User: The target is the flagellar protein FliT from Eubacteriales, possibly just one domain of it, and the binder is a 69-residue minibinder.

Target sequence: MRMMSNAVWQEALKLTQSLEEITGLMKDKLDAGEVEAFLSLLDQRQKIIEQLDQLKNESGIASWIDVADKEVSQEIQKISQEIANTFRHLLQEDQRIKNILEEKRSITLKKLGEIRRSQQVHKTYEKGGICGAFIDSRG

Starting binder: QSLLKEIRRLARGDPKAEKKFRKLLKKIKKQPDPALVEIMLYNFKLKVIMEQMKKAKKDNKKDKKKKKQ

Where do they meet?

Model: The site is mostly helical, with hydrophobic target residues such as Leu42, Phe87 and Leu101 among charged ones, and a loop around Trp64 at one end. The binder lies against it mainly through its third helix. All structures here are computed, and each statement about binding comes from a prediction of the interface, not a measurement. Every step is compared with the incumbent, the best design so far.

User: What does M50K+K66R do to the starting design?

Model: It is expected to hurt badly, and the model cannot place the binder reliably. Binder Met50 normally rests among target Val35, Phe38, Leu39 and Leu101, while Lys66 only grazes target Gln119. Putting a charge into that greasy patch is the likelier cause, though neither substitution is tested alone.

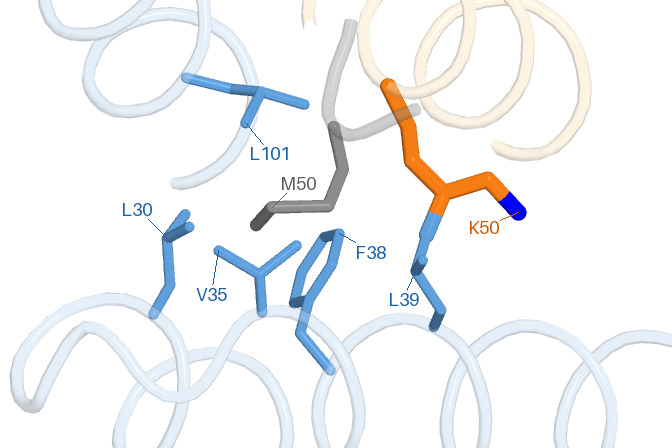
M50K near target Val35, Phe38, Leu39 and Leu101, with the old side chain gray, the new one orange and target residues blue. These views use one predicted model apiece and draw its polar contacts as dashes; the text goes by what most predictions agree on, which may be fewer bonds.

User: And Y42T+N43Y+L46M+K66D?

Model: That variant is less likely to bind, by the model. Binder Tyr42 spans target Leu91, Asp94, Gln95 and Lys98, whereas the short threonine reaches only Asp94 and Lys98. Tyr43 trades asparagine's hydrogen bonds to target Arg45 and the Leu42 backbone for one to Asp43. Met46 exchanges target Phe38 for Asp94, and Asp66 makes no lasting contact. Lost coverage and lost bonds may both contribute.

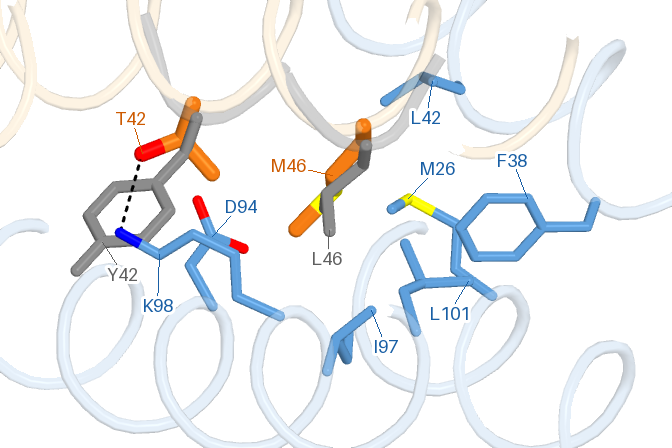
L46M and Y42T beside target Phe38, Leu42, Asp94 and Lys98.

User: How about I39Y+N43Y?

Model: This pair is expected to hurt severely, leaving no trustworthy pose. Binder Ile39 sits against target Phe87, Leu90 and Leu91, and Asn43 supplies hydrogen bonds nearby. The positions are one helical turn apart, so two large rings may crowd the same face.

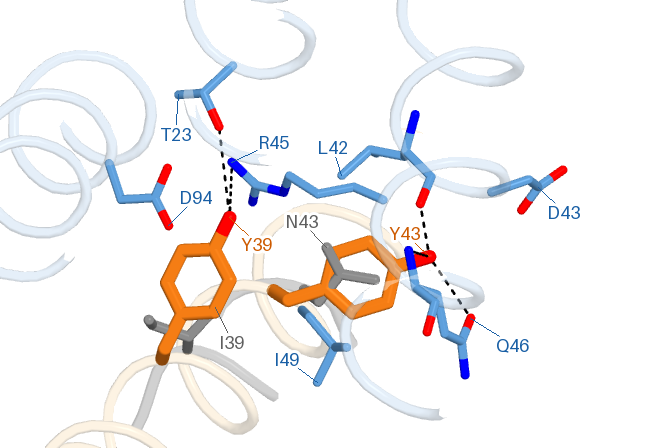
I39Y and N43Y near target Leu42, Arg45, Ile49 and Asp94.

User: What about M53I alone?

Model: By the model, it is more likely to bind, and it becomes the incumbent. Isoleucine touches the same target residues as methionine: Leu101, Lys104 and Arg105. Far away, binder Asp33 gains hydrogen bonds to target Ser63 and the Trp64 backbone. The contacts give no clear cause, though a less flexible side chain may cost less to hold in place.

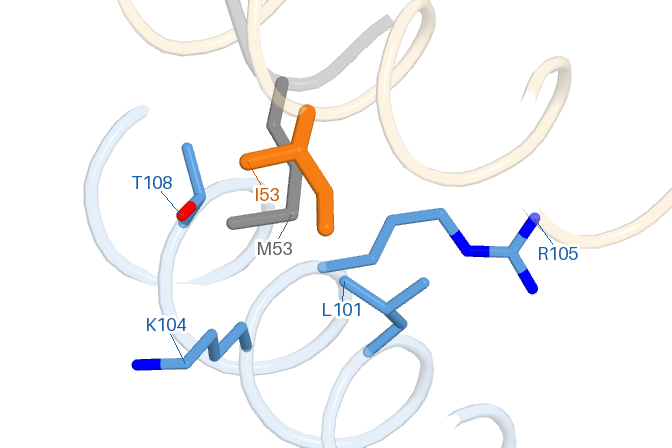
M53I beside target Leu101, Lys104 and Arg105.

User: Now K58Q?

Model: It is expected to make little difference, so the incumbent stays. Neither side chain at binder position 58 holds a contact with the target. The new Asp33 bonds disappear without evident cost, which suggests they do not explain the previous gain.

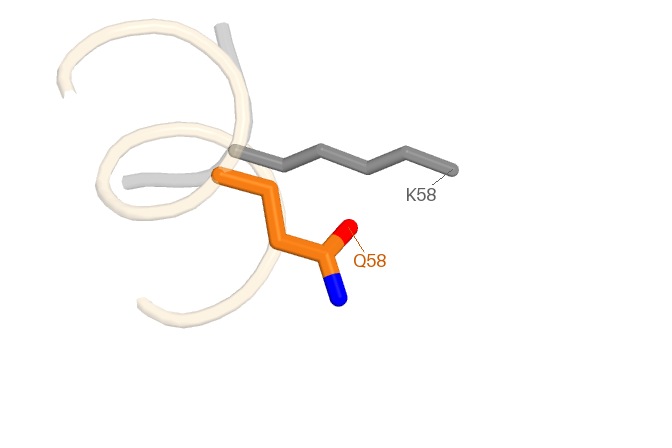
K58Q, with no target residue close enough to be drawn.

User: What happens with E38R+N43W+L46A+D59Y?

Model: Binding becomes far less likely, by the model. Binder Leu46 fills the space among target Leu42, Ile97, Lys98 and Leu101; alanine reaches only Leu42, probably leaving a cavity. Trp43 gives up the hydrogen bonds to target Arg45 and the Leu42 backbone, bonding to Asp43 instead. Arg38 hardly meets target Leu91, while Tyr59 keeps the contact with Leu112. The blame cannot be divided among them.

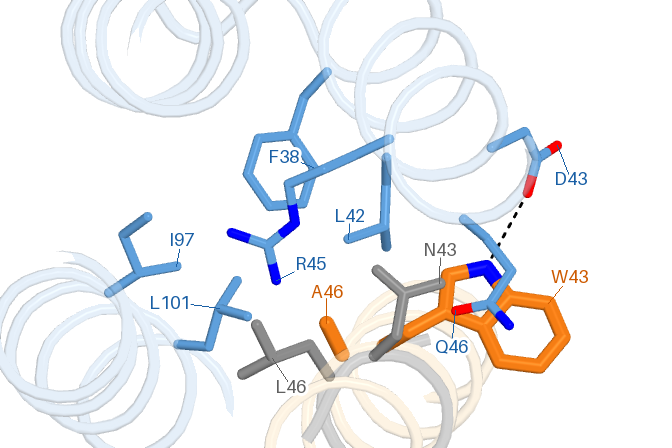
L46A and N43W among target Leu42, Arg45, Ile97 and Leu101.

User: And Y42Q+L46I?

Model: The pair is expected to hurt. Binder Gln42 keeps only target Asp94 from the stretch that tyrosine covers. Ile46 picks up target Phe38 and Asp94 but loses Lys98 and Leu101. Isoleucine branches closer to the backbone than leucine, so shape may matter here even at equal size.

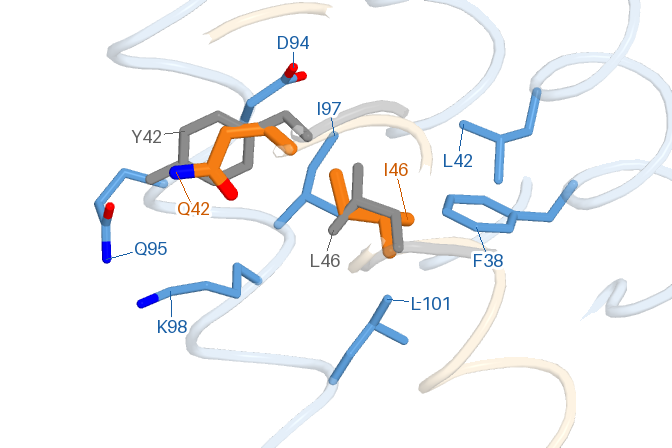
L46I and Y42Q near target Phe38, Asp94, Lys98 and Leu101.

User: Does E38D change anything?

Model: The design is about as likely to bind as before, by the model, and the substitution is not kept. Both acids at binder position 38 touch target Leu91 without forming a salt bridge, so the extra length of glutamate seems unnecessary.

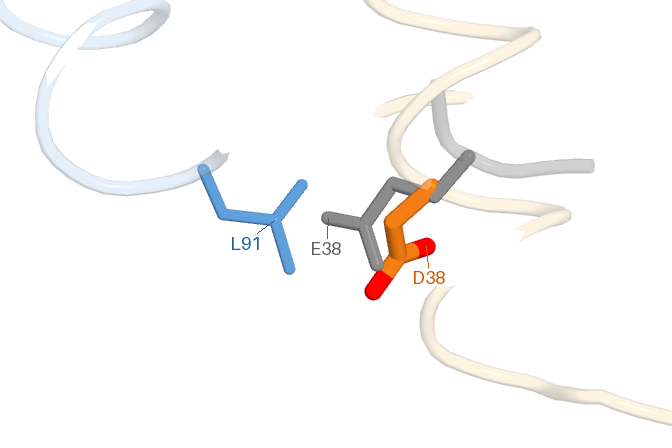
E38D beside target Leu91.

User: What of D33F+E38A+K47Y+D59W?

Model: These are expected to hurt greatly, and no dependable complex emerges. Binder Phe33 cannot make aspartate's side-chain hydrogen bonds to the target loop, and Tyr47 cannot keep lysine's salt bridge with target Asp43. Ala38 offers less to target Leu91, and Trp59 adds bulk by Leu112. Without a pose, the cause stays open.

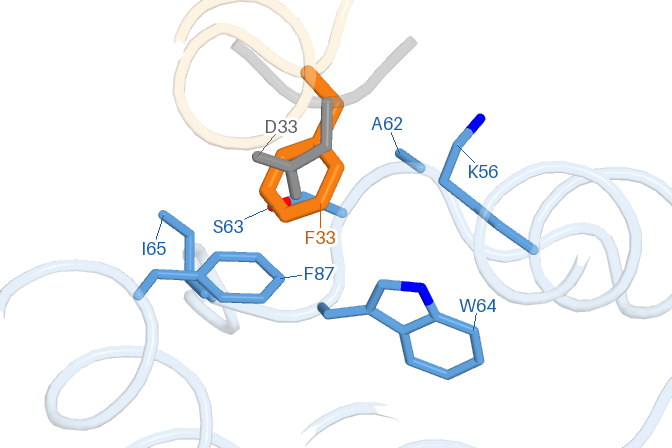
D33F near target Ser63, Trp64, Ile65 and Phe87.

User: Next, Y42K+N43F?

Model: The model finds this much less likely to bind. Binder Lys42 touches only target Leu91, giving up Asp94, Gln95 and Lys98. Phe43 lies against target Arg45, Gln46 and Ile49, but its ring cannot replace asparagine's hydrogen bonds. Binder Ile39 also loses target Leu90, so the middle of the interface appears to loosen.

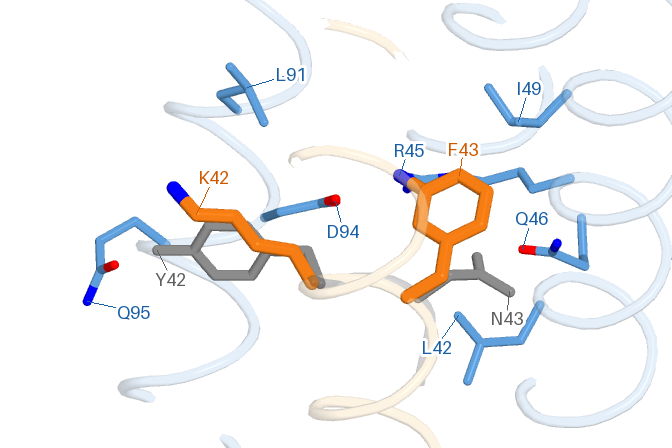
N43F and Y42K near target Arg45, Gln46, Ile49 and Leu91.

User: How does I49F+M50F+Q52A+K54R fare?

Model: It is expected to hurt a great deal. Binder Phe50 meets the same target residues as methionine, Phe49 adds Arg105 to Leu101, and Arg54 keeps the salt bridge with Glu36. Ala52, however, loses a hydrogen bond to target Arg105. Further along, binder Ile39 loses target Phe87, and Tyr42 loses Leu91 and Gln95. The rigid rings may be levering the helix out of place.

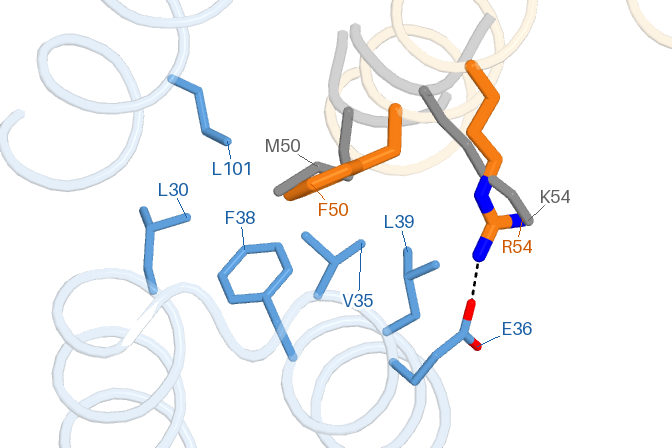
M50F and K54R near target Val35, Glu36, Phe38 and Leu101.

User: And D33P+A35M+Y42F+M50R?

Model: By the model it is far less likely to bind, with no settled placement. Binder Arg50 brings a charge to the patch around target Phe38 and Leu101, as lysine does in the first step. Pro33 removes the acid facing the target loop, Met35 adds bulk by target Phe87, and Phe42 drops a hydroxyl. The charge is a plausible culprit, but is not isolated.

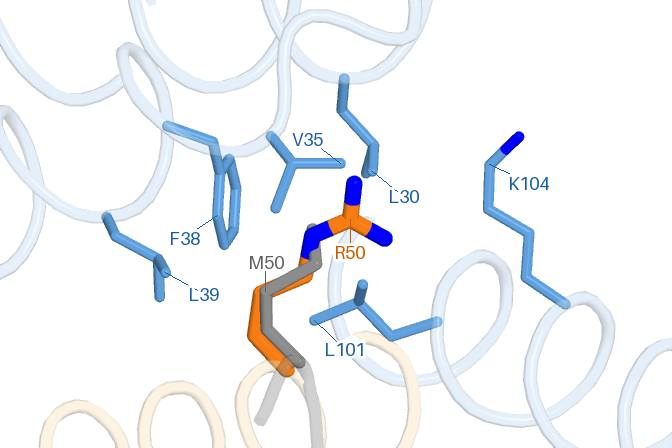
M50R among target Val35, Phe38, Leu39 and Leu101.

User: What about E38Q+N43Q+K54R+N60R?

Model: This set is expected to help, and it becomes the incumbent. Binder Gln43 keeps the hydrogen bonds to target Arg45 and the Leu42 backbone while also resting against Leu42, Gln46 and Ile49. Gln38 still touches target Leu91, and Arg54 preserves the Glu36 salt bridge. Arg60 keeps target Ile115 and swaps Leu112 for Lys111, despite the like charge. Glutamine adding reach while keeping the bonds is an attractive explanation, but the credit belongs to the group.

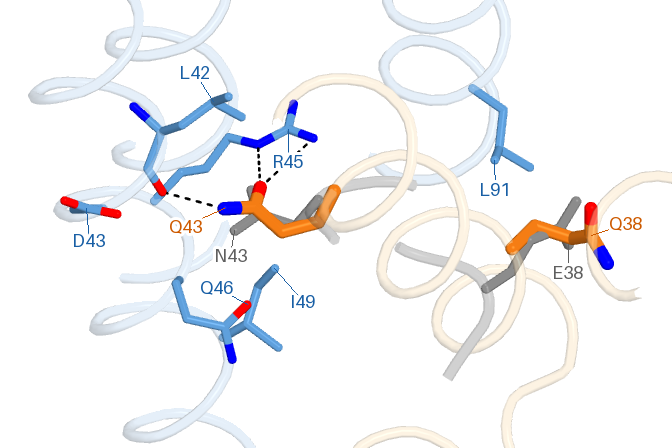
N43Q and E38Q near target Leu42, Arg45, Ile49 and Leu91.

User: Then M40K+K47N?

Model: No real change is expected, and the incumbent stands. Binder Lys40 leans on target Ile49, which methionine only brushes, and forms a salt bridge with Asp53. Asn47 still touches target Leu42 but loses the bridge to Asp43. The gain and loss may cancel, or both may be minor.

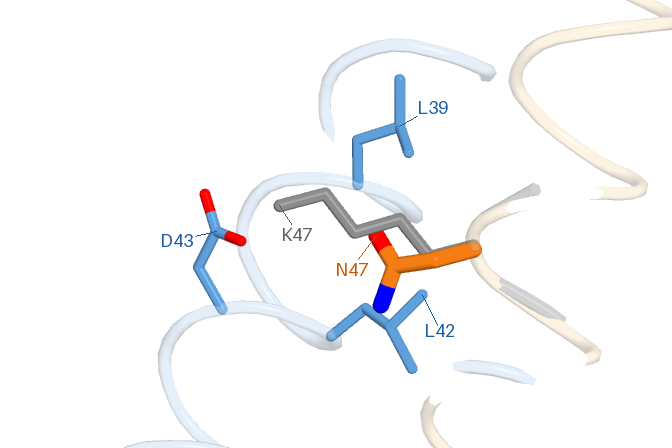
K47N beside target Leu39, Leu42 and Asp43.

User: What does K5N+D33W+I39F+Q43W do?

Model: It is expected to hurt heavily; the model finds no convincing arrangement. Binder Lys5 has no lasting target contact to lose. The other substitutions put rings where Asp33 bonds to the target loop, Ile39 fits against target Phe87, Leu90 and Leu91, and Gln43 bonds to target Arg45. Crowding and lost hydrogen bonds are both plausible.

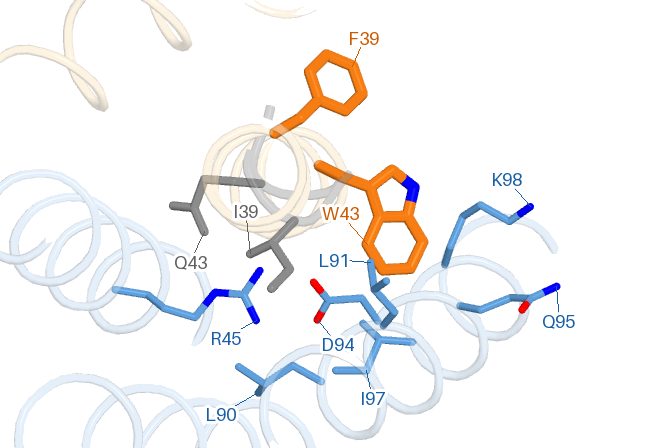
I39F and Q43W laid onto the incumbent's pose, near target Arg45, Leu90, Leu91 and Asp94.

User: And R9M+Y42E+L46Q+K55Y?

Model: This one is less likely to bind, by the model. Binder positions 9 and 55 stay clear of the target. Glu42 touches only target Asp94, another acid. Gln46 gains a hydrogen bond to that aspartate, but loses target Lys98 and puts a polar group among Leu42, Ile97 and Leu101. The new bond apparently does not repay the lost packing.

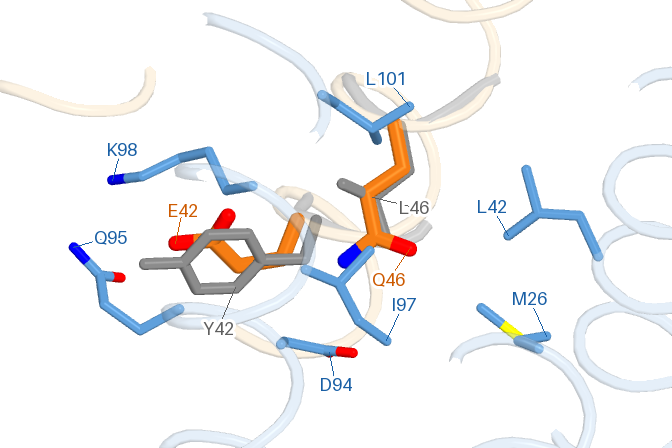
L46Q and Y42E near target Leu42, Asp94, Ile97 and Leu101.

User: How about A35F+I49L?

Model: The model makes it more likely to bind, so it takes over as the incumbent. Binder Ala35 touches only target Phe87, whereas phenylalanine also reaches Ile65, Arg88 and Leu91. Leu49 keeps target Leu101 and trades Arg105 for Glu102. The ring seems to fill unused, largely hydrophobic space, although its effect cannot be separated from the leucine's.

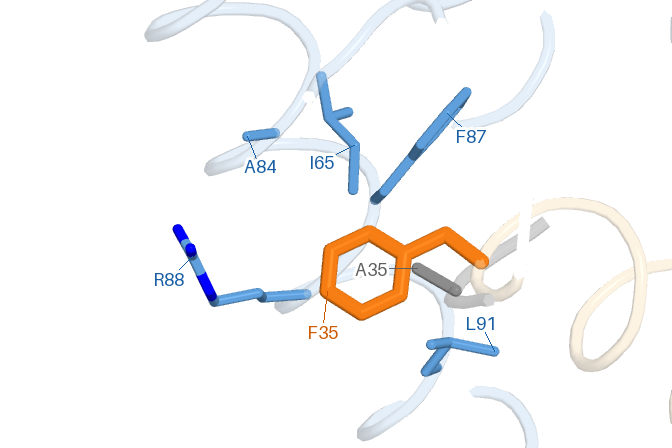
A35F among target Ile65, Phe87, Arg88 and Leu91.

User: What about E51L+K57R?

Model: It is expected to neither help nor hurt much, and is not carried forward. Binder Leu51 settles against target Leu39, which glutamate only skims. Arg57 loses faint contacts with target Val35 and Thr108 and sits near the like-charged Lys104. These may be small opposing effects at the rim.

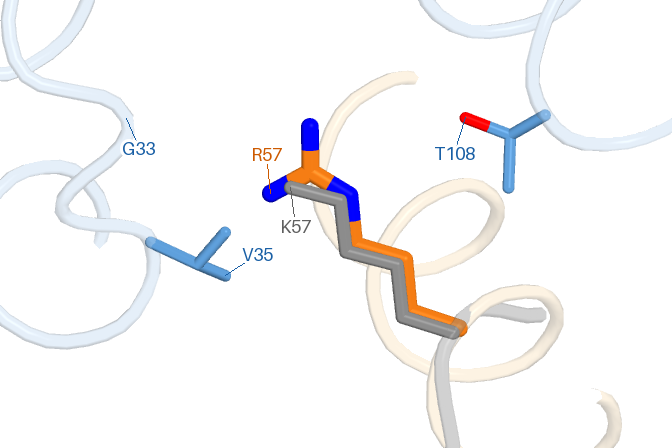
K57R near target Gly33, Val35 and Thr108.

User: Which design is best overall?

Model: The one carrying A35F+E38Q+N43Q+I49L+M53I+K54R+N60R. By the model it is far more likely to bind than the start, and its interface is predicted with confidence.

Final binder: QSLLKEIRRLARGDPKAEKKFRKLLKKIKKQPDPFLVQIMLYQFKLKVLMEQIRKAKKDRKKDKKKKKQ

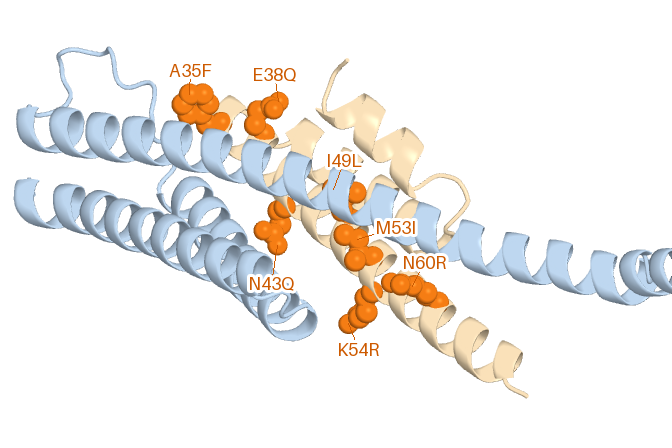
The final complex, with the target pale blue, the binder pale orange and side chains that differ from the start as orange spheres.

User: So what does this target want from a binder?

Model: The predictions favor a helix with a closely fitted, mostly hydrophobic face. Binder Phe35 and Ile39 cover the patch around target Phe87 and Leu91, and Tyr42 spreads from Leu91 to Lys98. Leu46 fills the space between target Leu42, Ile97 and Leu101, while flexible Met50 lies among Val35, Phe38 and Leu39. Medium aliphatic side chains at binder positions 49 and 53 cover target Leu101, and Ile53 is the only gain shown in isolation.

Binder position 43 appears to suit an amide that bonds to target Arg45 and the Leu42 backbone. The best design also keeps binder Asp33 at the target loop and a positive charge at position 54 opposite target Glu36. Binder positions 38 and 58 tolerate modest changes.

The predictions disfavor a charge or ring at binder position 50, rings at 33, 39 and 43, and replacing Tyr42 or Leu46. Those warnings all come from combined substitutions, so they are patterns and not separate proofs. Added bulk seems welcome only where there is room for it.